# Editing a minibinder against a Cellulophaga HPt domain-containing protein

How does a binder cover greasy side chains without stranding the charges beside them? This site on an HPt domain-containing protein from Cellulophaga poses that problem, with aromatic and aliphatic residues lying among acidic and basic ones. All structures and binding effects here come from computer modelling, not measurement.

Target sequence: MEQPNLNYVNTLADGNQEFLNEFIAIIKKEFPGEVQTYSTGVNTKDHIATADIVHKLKHKFNILGLEKAYGLAVTYEDELREGNFKLDSEFKQILDKITSYLKTI

Starting binder, 74 residues: QSRYDRSELSESERAIVRNVERIARQPIAAEDRFRRIYRSLSRRGPDSLLAQIIREILERAFGGDDDAALALLQ

Modelled complex:
């Protein structure tokens, strides 16, 4: 099972600790609001708004090295645009994994 | 003069862009590292706005000067 990681961000930092610290602080602050936007979209059955936030979140999965999660999000975004929430439970598990990971860094 | 609206990026993505811009001013190790990172991002799905902006920055930093680019790549 893949785990979130900072391998890509560390490569971009190239030893610049100030950038790495800034990125970590920002993502920890911004991610809870993105999770809330997702939850609101699901709870209100707004499949377009839900697809839009999934579109943004899949790129964050890429940044955190989550290849399988990215692939699932690509599929889920397409399904959401057609009104299908079938992958909600799996998507929530990915968001929970990232939430837990962000506490450890 | 960017072709892309950076306001559509998350704040963490904008931090990445600022760092890429800083590194683009460093001529040698940064170019090869960015080229690999950019291609890795592209392989994982449709072009994201972040990937498009990073590609634009790299193209502006290196794409118009073949002699300078070759010197950097030694």
């Amino acid at each position: 099972m893949e785990q979130p990681n900072l391998n890509y961000v560390n490569t971009l930092a190239d030893g610049n600790q100030e950038f790495l610290n800034e990125f970590i602080a920002i993502i920890k602050k911004e991610f809870p609001g993105e999770v809330q936007t997702y939850s609101t979209g699901v709870n209100t059955k707004d499949h377009i708004a839900t697809a839009d936030i999934v579109h943004k979140l899949k790129h964050k999965f890429n940044i955190l090295g989550l290849e399988k999660a990215y692939g699932l999000a690509v599929t889920y975004e397409d399904e959401l645009r057609e009104g299908n929430f079938k992958l909600d439970s799996e998507f929530k598990q990915i968001l929970d994994k990232i939430t837990s990971y962000l506490k450890t860094i | 003069q960017s072709r892309y609206d950076r306001s559509e990026l998350s704040e963490s993505e904008r931090a990445i862009v600022r760092n890429v811009e800083r590194i683009a001013r460093q001529p040698i190790a940064a170019e090869d590292r960015f080229r690999r990172i950019y291609r890795s991002l592209s392989r994982r799905g449709p072009d994201s706005l972040l990937a498009q902006i990073i590609r634009e920055i790299l193209e502006r930093a290196f794409g118009g000067d073949d002699d300078a680019a070759l010197a950097l790549l030694q």

Each candidate is compared with the parent sequence, the best design so far, and its edits are discarded unless stated otherwise. Residues belong to the binder unless marked as the target's.

## S12I+N19T

Q: In helix 1, S12 rests against target F23 and I27 and hydrogen-bonds to target E30 and K60. N19 touches target F19 and bonds to the target L12 backbone. What do branched replacements do?

A: They are expected to reduce affinity greatly. No reliable pose emerges, so the cause is uncertain, though isoleucine lacks serine's hydroxyl.

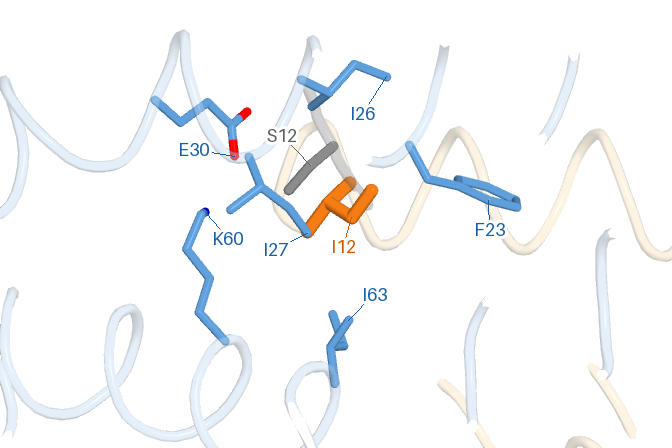
S12I near target F23, E30 and K60, with the old side chain gray, the new orange and target residues blue. Here and below, any dashes link polar atoms that lie close in one sampled model; the text counts only contacts that most of the models share.

## S12M+R18Y

Q: R18, also in helix 1, forms a salt bridge with target E22. What if it becomes tyrosine while hydrogen-bonding S12 becomes methionine?

A: A large drop in affinity is expected. The binder cannot be placed confidently, perhaps because both polar attachments are disrupted.

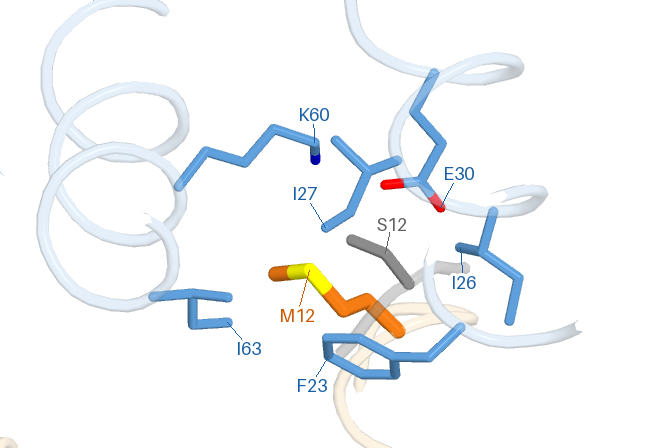
S12M beside target F23, I27 and E30.

## S12H+L50V

Q: L50 in helix 3 leans on target I63. How does shortening it combine with histidine at S12, beside target E30 and K60?

A: The pair is expected to reduce affinity. The binder shifts, V50 has no stable partner, and H12 bonds to target E30 but not target K60. Either loss could contribute.

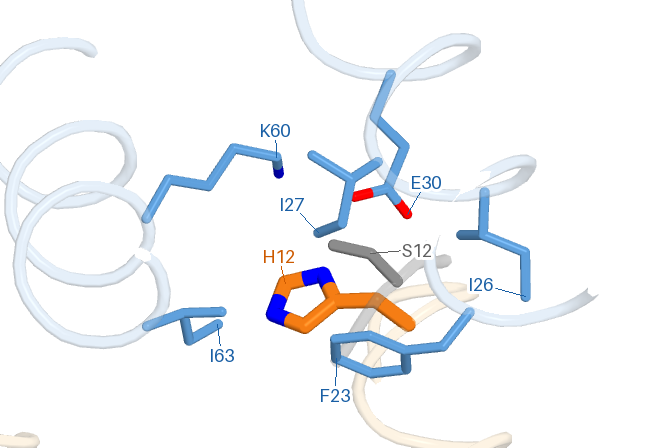
S12H beside target E30 and K60.

## N19P+L41F

Q: N19 bonds to the target backbone, and L41 in helix 2 touches target Y8. What happens with proline and phenylalanine?

A: Expected affinity falls sharply, with no dependable pose. Proline lacks a backbone NH and may disrupt helix 1, though F41 could also contribute.

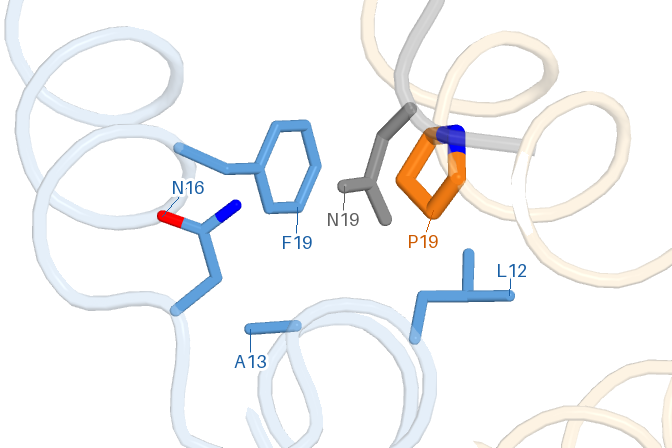
N19P, laid onto the parent's pose, near target L12 and F19.

## R22L+P46W

Q: R22 in helix 1 touches target N16, while loop residue P46 has no lasting contact. How do leucine and tryptophan fare?

A: They are expected to reduce affinity. Neither engages the target steadily, and E11 approaches target E30, possibly adding charge repulsion.

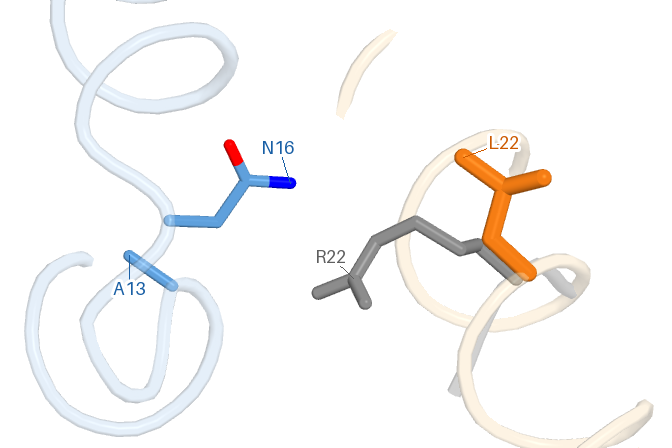
R22L near target A13 and N16.

## R44Q+G45P

Q: In the loop after helix 2, R44 bonds to the target N62 backbone and pairs with target E67, while G45 grazes target Y70. What do glutamine and proline bring?

A: Together they are expected to enhance affinity, and this candidate becomes the parent sequence. Q44 touches and hydrogen-bonds to target Y8, while P45 lies against target N62 and Y70. These contacts, and perhaps a stiffer loop, may outweigh the lost salt bridge and the contacts given up by S48 and L50.

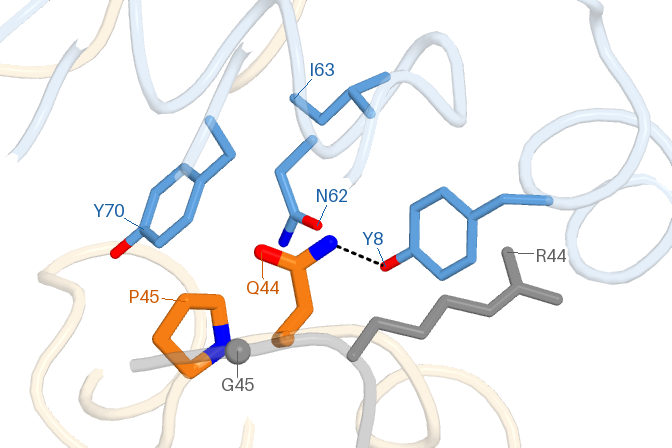
R44Q+G45P near target Y8, N62 and Y70, with the old binder laid onto the new pose.

## S12L+R39Q

Q: R39 in helix 2 now touches target T11 and pairs with target D14. What if it becomes glutamine and hydrogen-bonding S12 becomes leucine?

A: This is expected to reduce affinity substantially. L12 reaches target I26 but loses serine's hydrogen bonds, and Q39 loses the salt bridge. Extra packing apparently cannot compensate.

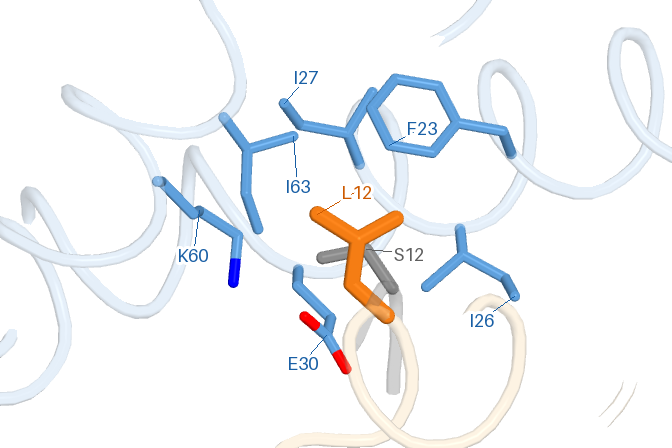
S12L beside target F23, I26 and K60.

## S12Y+R43T

Q: R43 in helix 2 contacts target N62 and E67. How does threonine there combine with tyrosine in place of S12, the partner of target E30 and K60?

A: Much weaker binding is predicted. T43 loses the salt bridge to target E67. Y12 packs broadly but bonds to the target H59 backbone, suggesting its hydroxyl overshoots serine's partners.

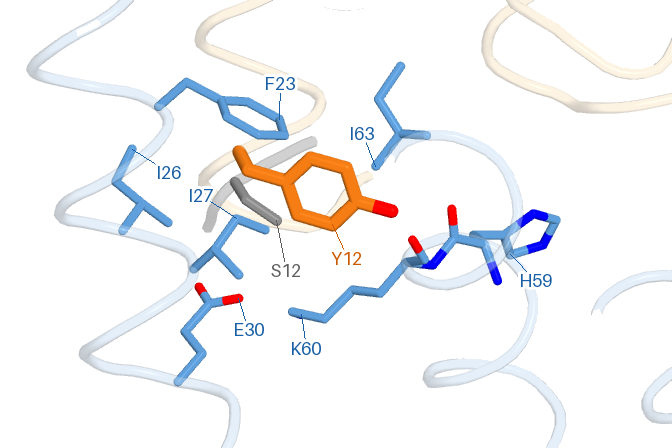
S12Y near target E30, H59 and K60.

## S12V+S48Q

Q: Loop residue S48 brushes target H59. What follows from lengthening it and swapping hydrogen-bonding S12 for valine?

A: The edits are expected to reduce affinity greatly, and no trustworthy pose results. Valine is fairly small, hinting that position 12 depends on more than size.

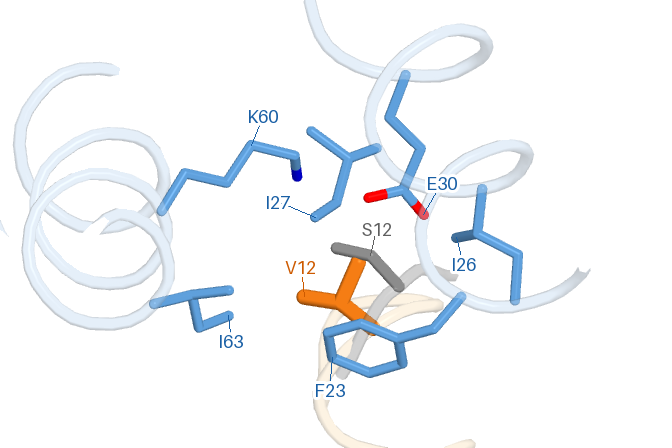
S12V beside target F23, E30 and K60.

## R39N+R43S

Q: These helix 2 arginines form salt bridges with target D14 and E67, respectively. What if both become short and neutral?

A: Expected affinity is about unchanged. Both bridges vanish, while V20, S48 and L50 gain contacts. The bridges may be worth little, or that packing may offset them.

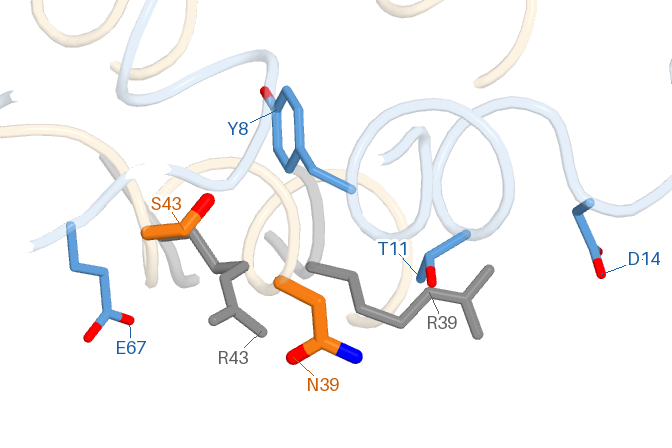
R39N+R43S near target D14 and E67.

## S12T+A15L

Q: In helix 1, S12 bonds to target E30 and K60, and A15 scarcely reaches target F19 and I26. What does enlarging both do?

A: Predicted affinity holds about level. T12 keeps serine's hydrogen bonds, plausibly explaining why it is tolerated. L15 covers target F19, E22, F23 and I26, but other contacts lapse.

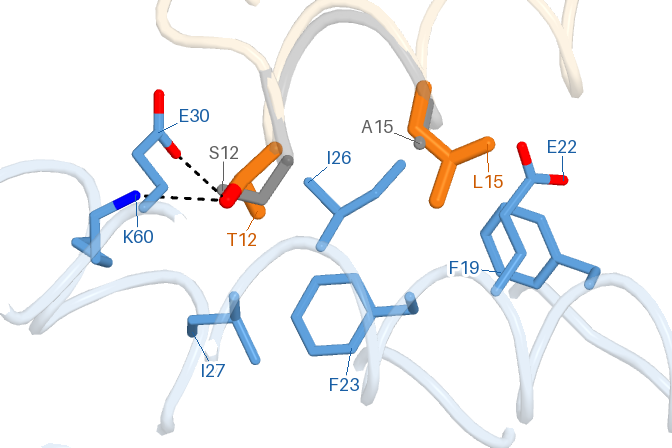
S12T+A15L near target F19, I26, E30 and K60.

## Q44F+S48N

Q: In the loop, Q44 bonds to target Y8 and S48 skims target H59. How do phenylalanine and asparagine compare?

A: They are expected to reduce affinity sharply. F44 touches target Y8, N62 and I63, and N48 bonds to target H59. However, positions 40 and 44 both lose hydrogen bonds to target Y8, which may matter more.

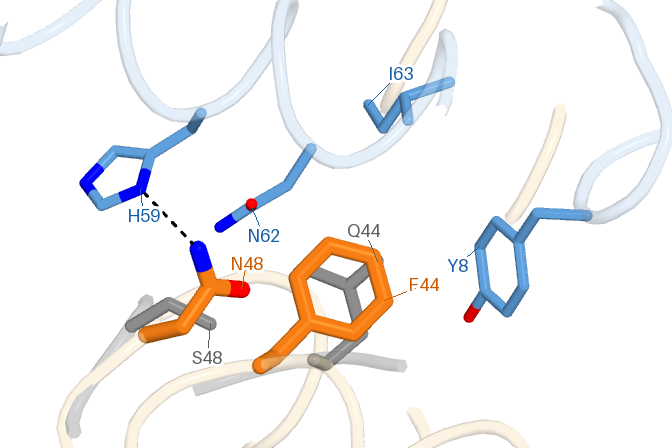
Q44F+S48N near target Y8 and H59.

## I16V+P45N

Q: I16 in helix 1 sits against target L12, F23 and I63, and loop residue P45 against target N62 and Y70. What do valine and asparagine change?

A: A large loss of affinity is expected. V16 no longer reaches target I63, and N45 makes only glancing contact, so poorer packing is a likely cause.

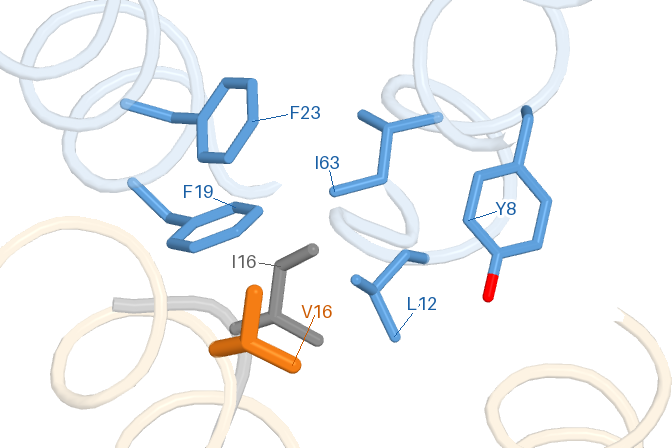
I16V beside target L12, F23 and I63.

## D32P+S40A

Q: In helix 2, D32 has no regular partner, while S40 touches target L12 and makes a backbone hydrogen bond with target Y8. What about proline and alanine?

A: Little change in affinity is expected. P32 stays off the interface and A40 rests on target Y8, suggesting this serine's hydroxyl is dispensable.

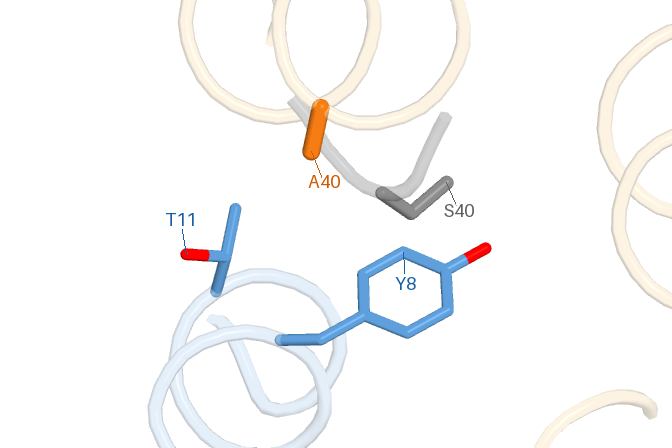
S40A near target Y8 and T11, with the old binder laid onto the new pose.

## S40A+L41A

Q: S40 contacts target Y8 and L12, while its helix 2 neighbor L41 now has no steady partner. What if both become alanine?

A: The pair is expected to enhance affinity and enters the parent sequence. A40 keeps the backbone bond, and V20, S48 and L50 meet target L12, H59 and I63, respectively. A41 makes no lasting contact, so smaller side chains may help indirectly by letting the helices settle.

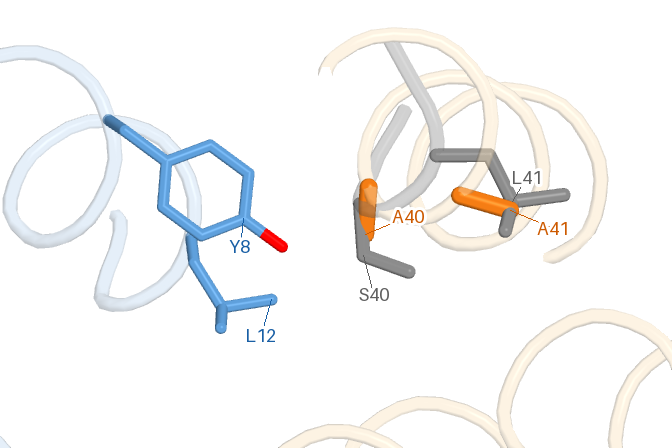
S40A+L41A near target Y8 and L12.

## E11V+I16L

Q: In helix 1, E11 makes a backbone hydrogen bond with target E30, and I16 touches target L12, F23 and I63. How do valine and leucine perform?

A: Affinity is expected to stay much the same. Those contacts survive, which probably explains the tolerance. V11 adds target I26 and L16 adds target F19, while some contacts elsewhere disappear.

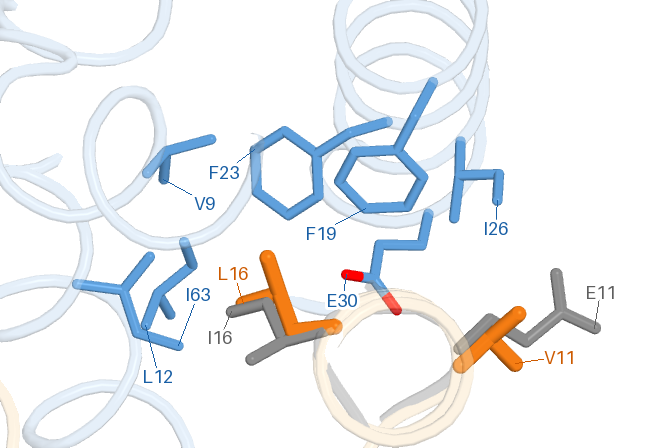
E11V+I16L near target F19, F23, I26 and E30.

## S10H+A40W

Q: S10, in the loop before helix 1, lightly touches target E30, E34 and K60. A40 in helix 2 has its backbone bond with target Y8. What happens with rings at both?

A: They are expected to reduce affinity. H10 bonds to target E34 and the target K56 backbone, while W40 covers target Y8, L12 and I63. Position 40's hydrogen bond and packing by E13, V20 and R43 are lost, possibly through crowding.

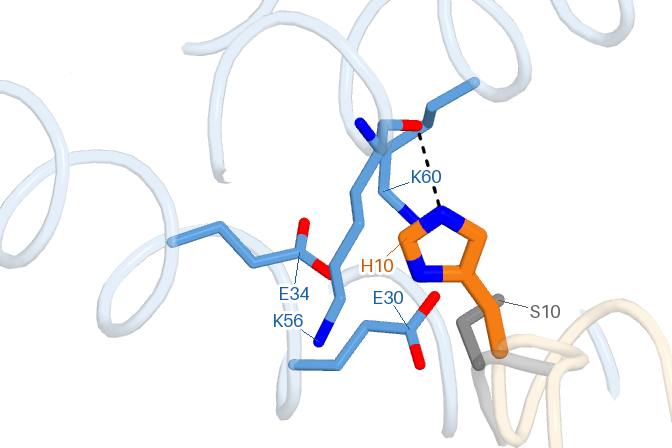
S10H near target E34 and K56.

## What this target wants

The best design carries S40A+L41A+R44Q+G45P. It is expected to bind more strongly than the start, and its interface is confidently predicted.

Final sequence: QSRYDRSELSESERAIVRNVERIARQPIAAEDRFRRIYRAASRQPPDSLLAQIIREILERAFGGDDDAALALLQ

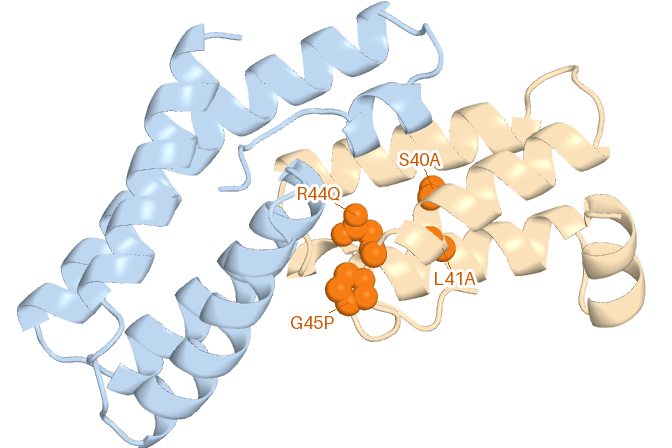
The final complex, with the target pale blue, the binder pale orange and side chains that differ from the start as orange spheres.

Because edits came in pairs, preferences at single positions are inferences. In helix 1, the predictions favor serine or threonine at 12, bonding to target E30 and K60, and isoleucine or leucine at 16, spanning target L12, F23 and I63. R18 and N19 supply a salt bridge and a hydrogen bond to the target backbone.

Around helix 2 and its loop, they favor alanines at 40 and 41, glutamine at 44 beside target Y8, and proline at 45 against target N62 and Y70. S48 and L50 extend the interface to target H59 and I63, while the salt bridges from 39 and 43 appear optional.

The predictions argue against bulky or purely hydrophobic residues at 12, proline at 19, and large aromatics at 40 or 44. Candidates that gained packing while giving up hydrogen bonds often fared worse.